Scientist: The surface this binder covers combines an exposed strand edge, a neighbouring acidic strand, and a helix bearing a phenylalanine among acidic side chains. It belongs to a DUF3906 domain-containing protein from Bacillaceae.

The target sequence is: MNLYRFEVELEDTSVEVIVAASADEVAFDTAEKEVEKNYLKLPIISSITLLEKKPIKKAVGFVIE

The starting minibinder, 92 residues long, is: QIRALVRALLAEDTVATRTAVIGGRTVRLRLSRRHLTVYDDEGAAVRSRFAVGPDGRRNISEPELERLVRRALARLEEARARRRAAEAAANQ

Folding the sequences together gives this model.
Amino acid sequence: MNLYRFEVELEDTSVEVIVAASADEVAFDTAEKEVEKNYLKLPIISSITLLEKKPIKKAVGFVIE
Amino acid sequence: QIRALVRALLAEDTVATRTAVIGGRTVRLRLSRRHLTVYDDEGAAVRSRFAVGPDGRRNISEPELERLVRRALARLEEARARRRAAEAAANQ
Repeated sequence: MNLYRFEVELEDTSVEVIVAASADEVAFDTAEKEVEKNYLKLPIISSITLLEKKPIKKAVGFVIE
Repeated sequence: QIRALVRALLAEDTVATRTAVIGGRTVRLRLSRRHLTVYDDEGAAVRSRFAVGPDGRRNISEPELERLVRRALARLEEARARRRAAEAAANQ
């Protein structure tokens, strides 16, 4: 299990998504799905960038500025 | 050369993977039916999504895929630069 931080680029803006997943491929798919669920209309996602990844062995987190 | 990598990836009709050294860094490119993912050697990755054809087949041209590869490499460089700047600030 890992904690992932992604930057998801949309048409005119970007959002950050935090995902807990067992593998990179699952994490990317989850980030895409979560962004799509968060909008009334399906957004256009141009790219997804993995910024940080940490194993979840105990309490972990990211600083978001 | 990036064009040669793109041709090699497009020559396969399923998931294709190639590893290359670009700008002195090892990268891994994975092309699937609707995604290009570029992994660097520092644990970062960029995924780009493209449309599939009406028959469900991969619908991306060689120039378009080359453009996505170059864009992904630039984003990886940006991510690396941000990470190094954050490390420098923490070590002041």

Colleague: The structures and outcomes here all come from computation, not measurement. Each design is built on the best so far, the incumbent, and compared with it.

Scientist: Binder Tyr39, on strand 3, grazes target Glu25. What is your verdict on Tyr39Leu: a help, a hindrance, or neither for predicted binding?

Colleague: Neither, really, so the start stays. Leucine has no lasting target contact, and binder Arg49 stops resting against target Glu32. The ring seems dispensable in this setting.

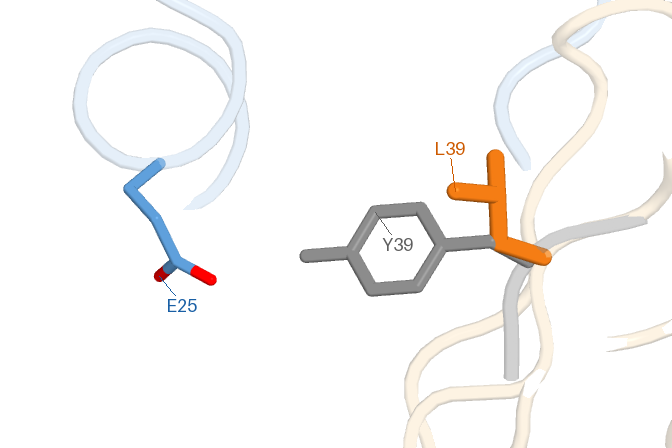
Tyr39Leu beside target Glu25, with the old side chain gray, the new one orange and target residues blue. The close-ups each come from a single predicted structure, whose polar contacts are dashed; only those that persist from model to model count as bonds in the text.

Scientist: Binder Ala45, on strand 4, lies against target Phe28 and shares a backbone hydrogen bond with target Leu50. Does Ala45Leu outperform the incumbent?

Colleague: No, it is predicted to underperform badly. The binder cannot be placed reliably, perhaps because a larger side chain crowds the paired strands.

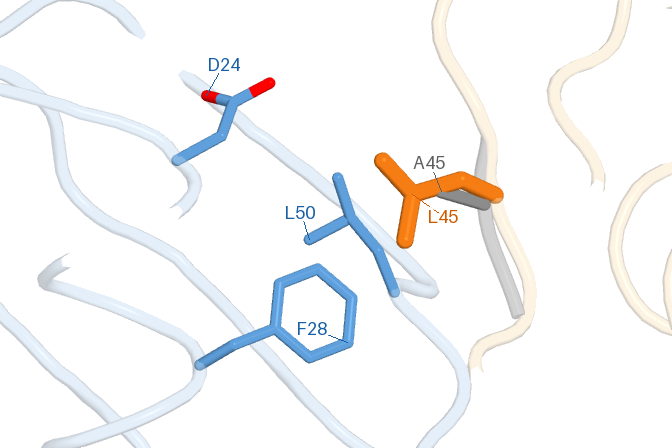
Ala45Leu with target Asp24, Phe28 and Leu50.

Scientist: Binder Arg82, on helix 2, forms a salt bridge with target Glu7. I'm curious whether Arg82Lys leaves the target bound more firmly.

Colleague: No, about as firmly in the prediction, so arginine stays. Lysine keeps the bridge, and binder Arg71 gains a hydrogen bond to the backbone of target Ser46. Either positive side chain appears to serve.

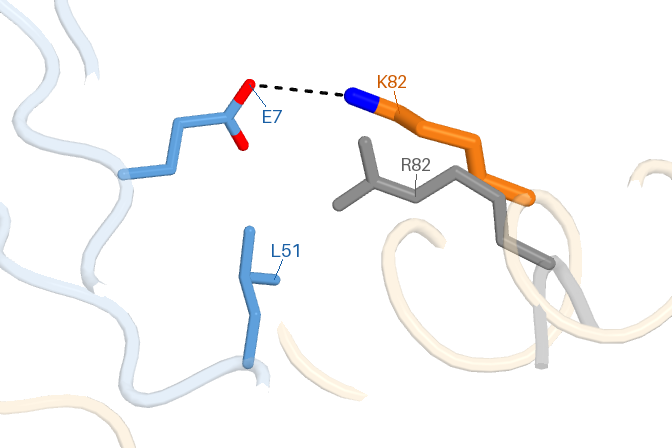
Arg82Lys with target Glu7 and Leu51.

Scientist: Binder Val46, on strand 4, rests against target Thr49. Would you expect Val46Gln to loosen the hold?

Colleague: Yes, the predicted hold loosens, and no dependable arrangement emerges. Valine's branched shape favors strands and probably fits against threonine better than long, polar glutamine does.

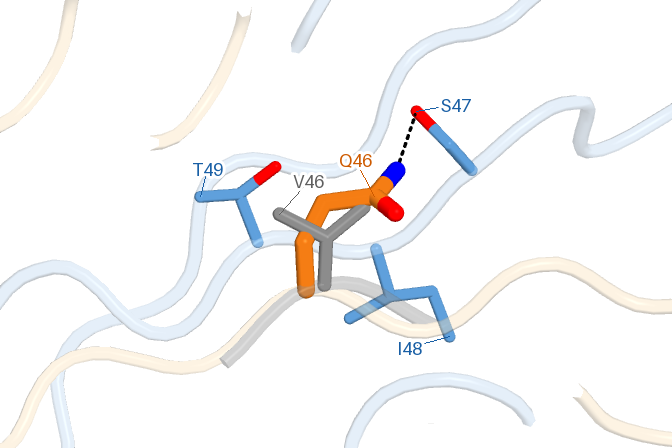
Val46Gln with target Ser47, Ile48 and Thr49.

Scientist: Binder Arg71 and Arg75, on helix 2, both form salt bridges with target Glu9. Would you keep or drop a design combining Arg71Met and Arg75Lys?

Colleague: Keep it; predicted binding improves, making it the incumbent. Lys75 retains the bridge and lies against target Ser47, while Met71 brushes target Ser46 and Ser47. One positive partner may be enough for Glu9, but this comparison cannot separate the swaps.

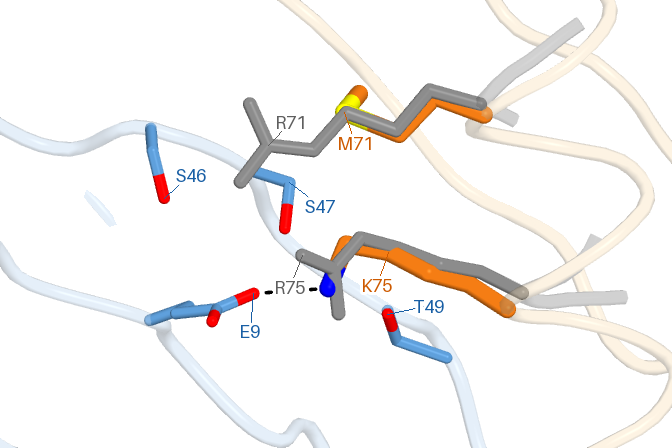
Arg71Met and Arg75Lys with target Glu9, Ser46, Ser47 and Thr49.

Scientist: Binder Arg47, on strand 4, now bridges to target Glu25 and Asp29, leans on target Phe28 and pairs backbones with target Ile48. Arg47Gln: keep or toss?

Colleague: Either. Predicted binding is about the same, so arginine stays. Glutamine loses the salt bridges but preserves the Phe28 contact and backbone bond, suggesting that those suffice in this design.

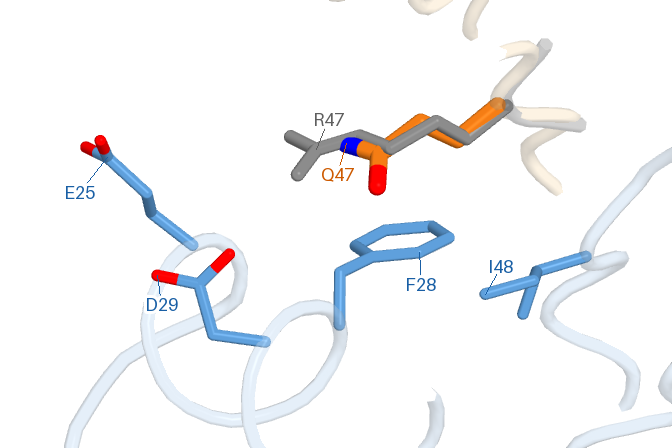
Arg47Gln with target Glu25, Phe28, Asp29 and Ile48.

Scientist: Binder Lys75 reaches from helix 2 to target Glu9 and Ser47. Is Lys75Tyr a help, a hindrance, or neither?

Colleague: A large predicted hindrance, leaving the binder's placement uncertain. Tyrosine removes Glu9's remaining salt-bridge partner, and its rigid ring may also fit poorly.

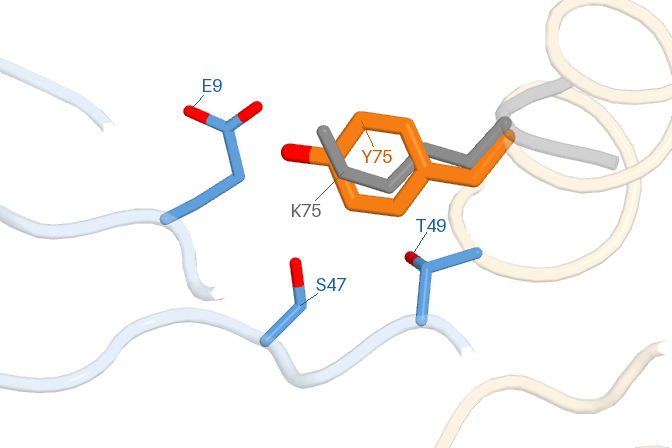
Lys75Tyr with target Glu9, Ser47 and Thr49.

Scientist: Binder Thr37, on strand 3, sits against target Phe28. Does Thr37Val outperform the incumbent at binding?

Colleague: Yes, by a wide predicted margin, and it becomes the incumbent. Valine itself has no persistent target contact. Binder Arg47 gains a bridge to target Glu32, and binder Met71 settles against target Ser47, while binder Arg30 and Arg47 lose bridges to target Glu25, and binder Arg49 loses one to target Glu36. Replacing a hydroxyl with a methyl may suit the nonpolar surroundings, but the contacts don't readily explain so large a gain.

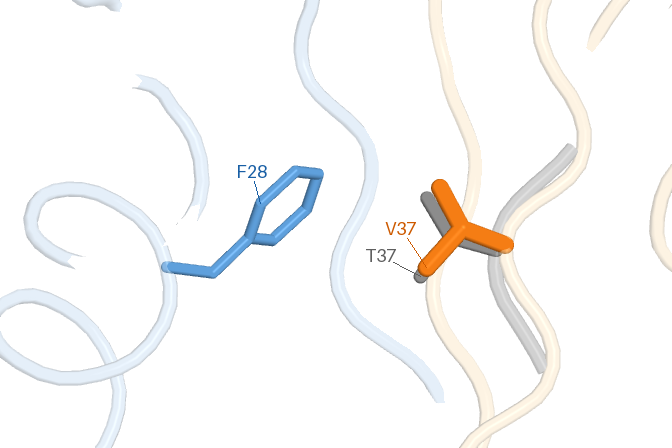
Thr37Val with target Phe28.

Scientist: Binder Arg47 now bridges to target Asp29 and Glu32, still meeting target Phe28 and Ile48. Does Arg47Trp leave the target bound more firmly?

Colleague: No, far less firmly by prediction, with no trustworthy bound structure. The bulky, uncharged ring cannot replace the bridges and may obstruct strand pairing.

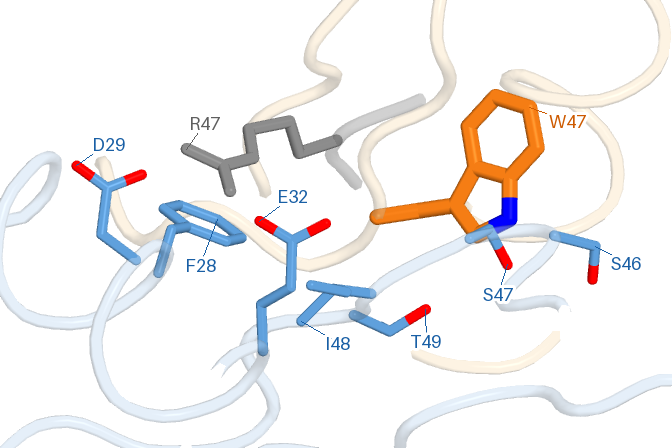
Arg47Trp laid onto the earlier design's pose, with target residues including Phe28, Asp29, Glu32 and Ile48.

Scientist: Binder Arg25, on strand 2, has no regular target contact, while binder Arg47 has those same partners. Would you expect Arg25His with Arg47Asn to loosen the hold?

Colleague: Yes, the modelled hold loosens greatly. His25 also stays out of steady contact. Asn47 keeps the Phe28 contact and backbone bond but lacks the bridges, and binder Met71 leaves target Ser47. I suspect the short, neutral asparagine, though neither swap is isolated.

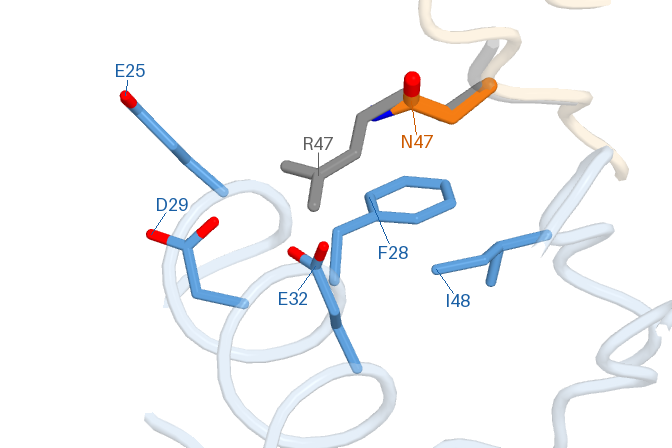
Arg47Asn with target Glu25, Phe28, Asp29, Glu32 and Ile48.

Scientist: Binder Lys75 still bridges to target Glu9 and touches target Ser47. Would you keep or drop Lys75Arg?

Colleague: Either way; predicted binding hardly shifts, and lysine stays. Arginine lies against Glu9 and hydrogen-bonds to Ser47, so both long, positive side chains seem acceptable. That points to Arg71Met as the source of the earlier paired gain, although the background has since changed.

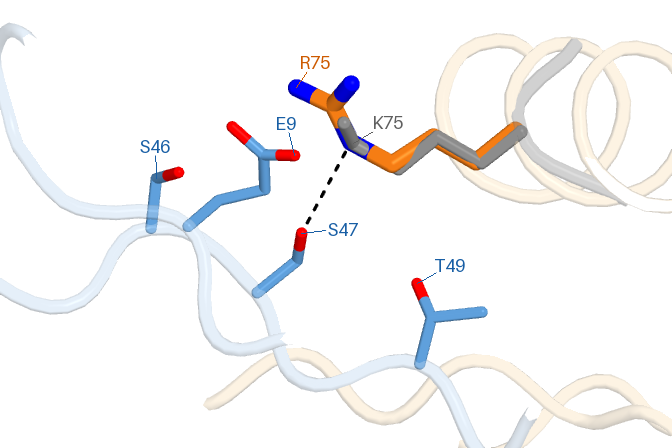
Lys75Arg with target Glu9, Ser46, Ser47 and Thr49.

Scientist: Back on strand 4, binder Arg47 spans target Phe28, Asp29, Glu32 and Ile48. Arg47His: keep or toss, binding-wise?

Colleague: Toss; predicted binding worsens sharply, and the binder's position is unresolved. Histidine is shorter, stiffer and mostly neutral. Since neutral glutamine is tolerated before Thr37Val, reach and flexibility may matter alongside charge.

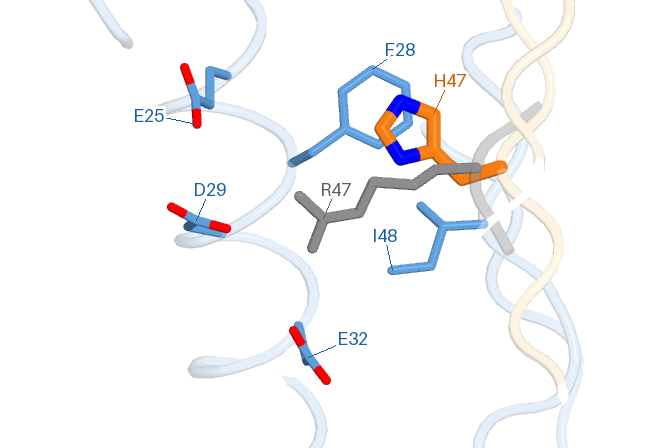
Arg47His with target Glu25, Phe28, Asp29, Glu32 and Ile48.

Scientist: Binder Ala44, in the loop before strand 4, just brushes target Leu50. What is your verdict on Ala44Ser?

Colleague: Neither help nor hindrance in the prediction, so the incumbent stands. Serine hydrogen-bonds to the Leu50 backbone, but binder Ala45 loses its packing against that residue. The changes may cancel.

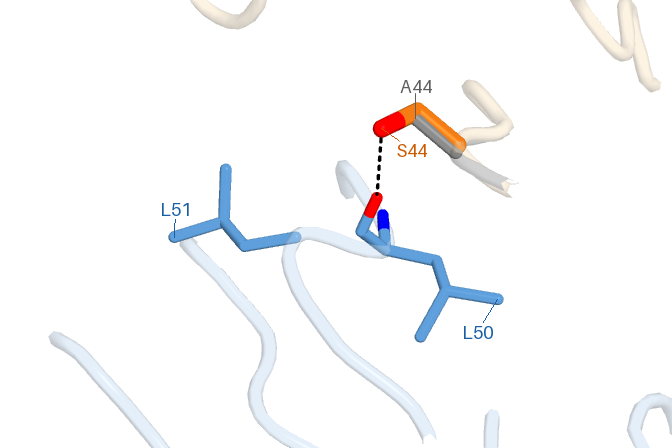
Ala44Ser with target Leu50 and Leu51.

Scientist: Binder Arg47 holds the target's helix and strand edge, and binder Met71 rests on target Ser47. Does Arg47Asn with Met71Arg outperform the incumbent?

Colleague: No, it is predicted to underperform severely, with no reliable structure to inspect. Both designs containing Asn47 fare badly, which casts suspicion on it, but each carries another swap.

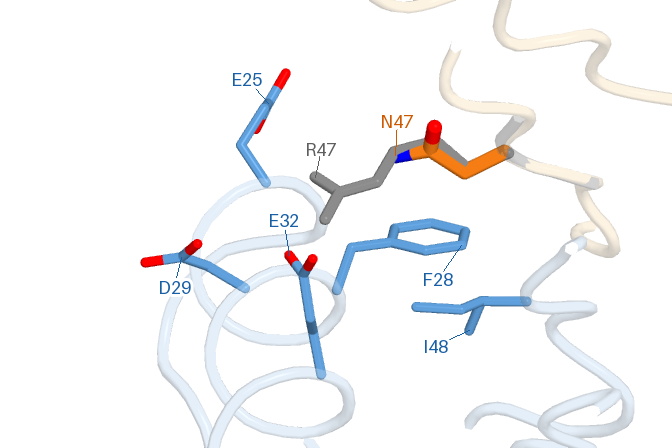
Arg47Asn with target Glu25, Phe28, Asp29, Glu32 and Ile48.

Scientist: Binder Arg49, on strand 4, forms a salt bridge with target Glu32. I'm curious whether Arg49Met holds the target more firmly.

Colleague: No, less firmly, as modelled. Methionine only skims target Glu32 and Ser46, and binder Met71 loses its contact with target Ser47. This acidic patch probably prefers a positive partner to a nonpolar one.

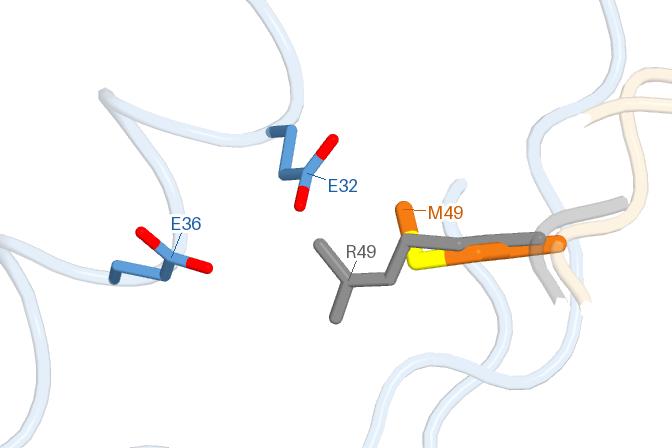
Arg49Met with target Glu32 and Glu36.

Scientist: In the loop, binder Ala44 still makes only glancing contact with target Leu50. Would you expect Ala44Leu to loosen the hold?

Colleague: No, it tightens the predicted hold and becomes the incumbent. Leucine nestles against target Leu51, and binder Arg83 gains a hydrogen bond to that residue's backbone. The longer side chain likely covers nonpolar surface that alanine and serine cannot reach.

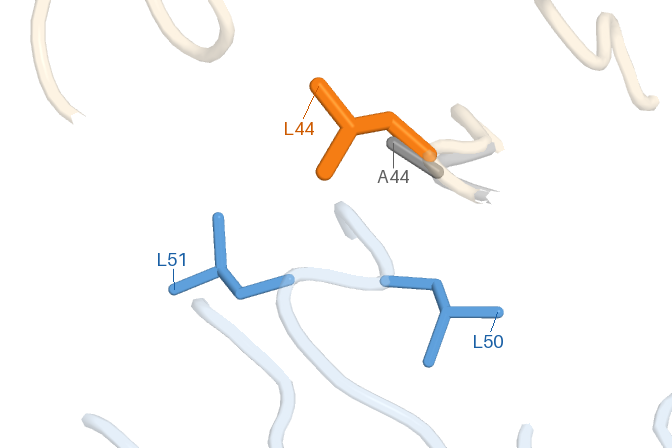
Ala44Leu with target Leu50 and Leu51.

Scientist: Next door, binder Ala45 sits against target Leu50 and pairs with its backbone. Would you keep or drop Ala45Arg?

Colleague: Drop it; predicted binding suffers greatly. Arginine keeps the backbone bond, touches target Phe28 and Leu50 and bridges to target Asp24, but approaches the like charge of target Lys53. Although binder Arg49 regains its bridge to target Glu36, binder Tyr39 loses a hydrogen bond to Asp24, and binder Lys75 leaves target Ser47. With leucine also faring badly here, bulk is the likely shared problem.

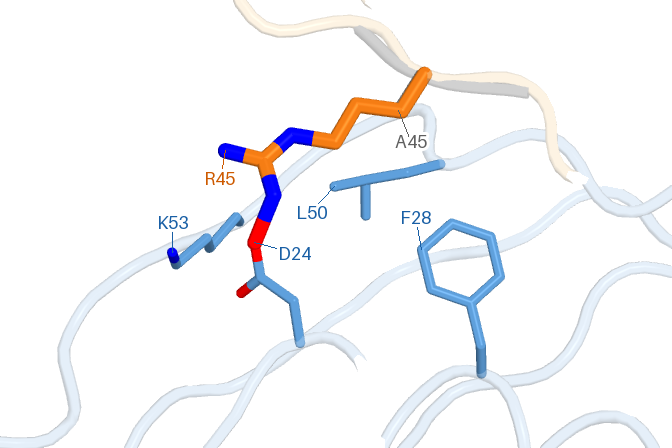
Ala45Arg with target Asp24, Phe28, Leu50 and Lys53.

Scientist: Binder Val37, on strand 3, now lightly touches target Phe28. Val37Leu: keep or toss?

Colleague: Either. Predicted binding is essentially unaffected, so valine stays. Leucine makes fuller contact with Phe28 without benefit, suggesting that nonpolar character matters more here than touching the ring.

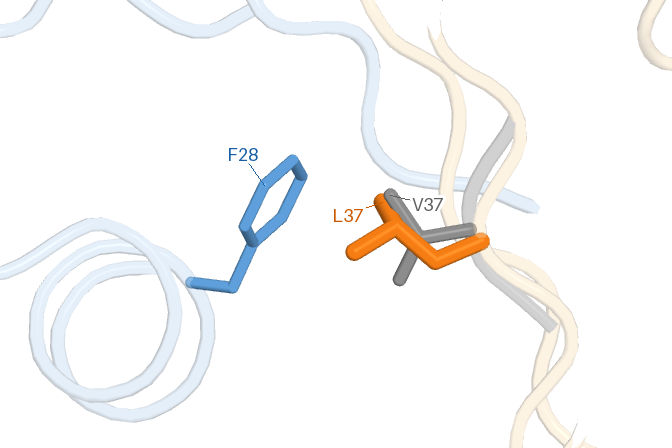
Val37Leu with target Phe28.

Scientist: Which design comes out best overall?

Colleague: The one carrying Thr37Val, Ala44Leu, Arg71Met and Arg75Lys. It ranks far above the start, with a confidently predicted interface.

Its sequence is: QIRALVRALLAEDTVATRTAVIGGRTVRLRLSRRHLVVYDDEGLAVRSRFAVGPDGRRNISEPELERLVRMALAKLEEARARRRAAEAAANQ

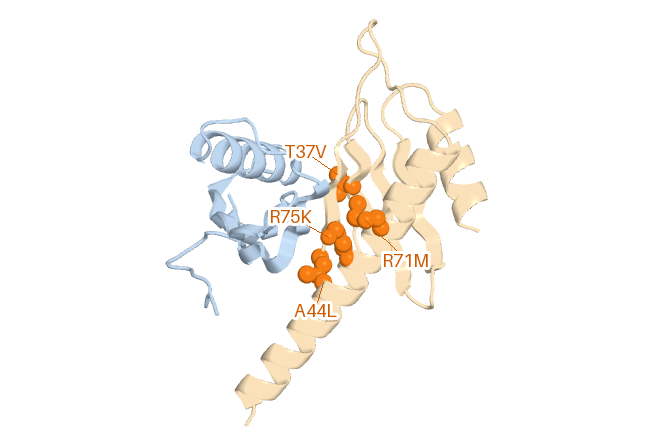
The whole final complex, with the target pale blue, the binder pale orange and side chains that differ from the start as orange spheres.

Scientist: So what does this target want from a binder?

Colleague: The predictions favor a strand paired along the target's edge, with binder positions 45 and 47 bonded to the backbones of target Leu50 and Ile48. On that binder strand they favor small alanine at 45, branched valine at 46, and arginines at 47 and 49 facing the acidic helix. Glutamine serves at 47 in an earlier design, but is untested alongside Val37.

Nearby, they favor nonpolar valine or leucine at binder 37, and leucine at binder 44 against target Leu51. On binder helix 2, lysine or arginine suits 75 and 82, opposite target Glu9 and Glu7, and methionine probably suits 71.

They disfavor bulk at binder 45, glutamine at 46, rings at 47 or 75, uncharged methionine at 49 and, less certainly, asparagine at 47. Extra contacts alone do not ensure better predicted binding.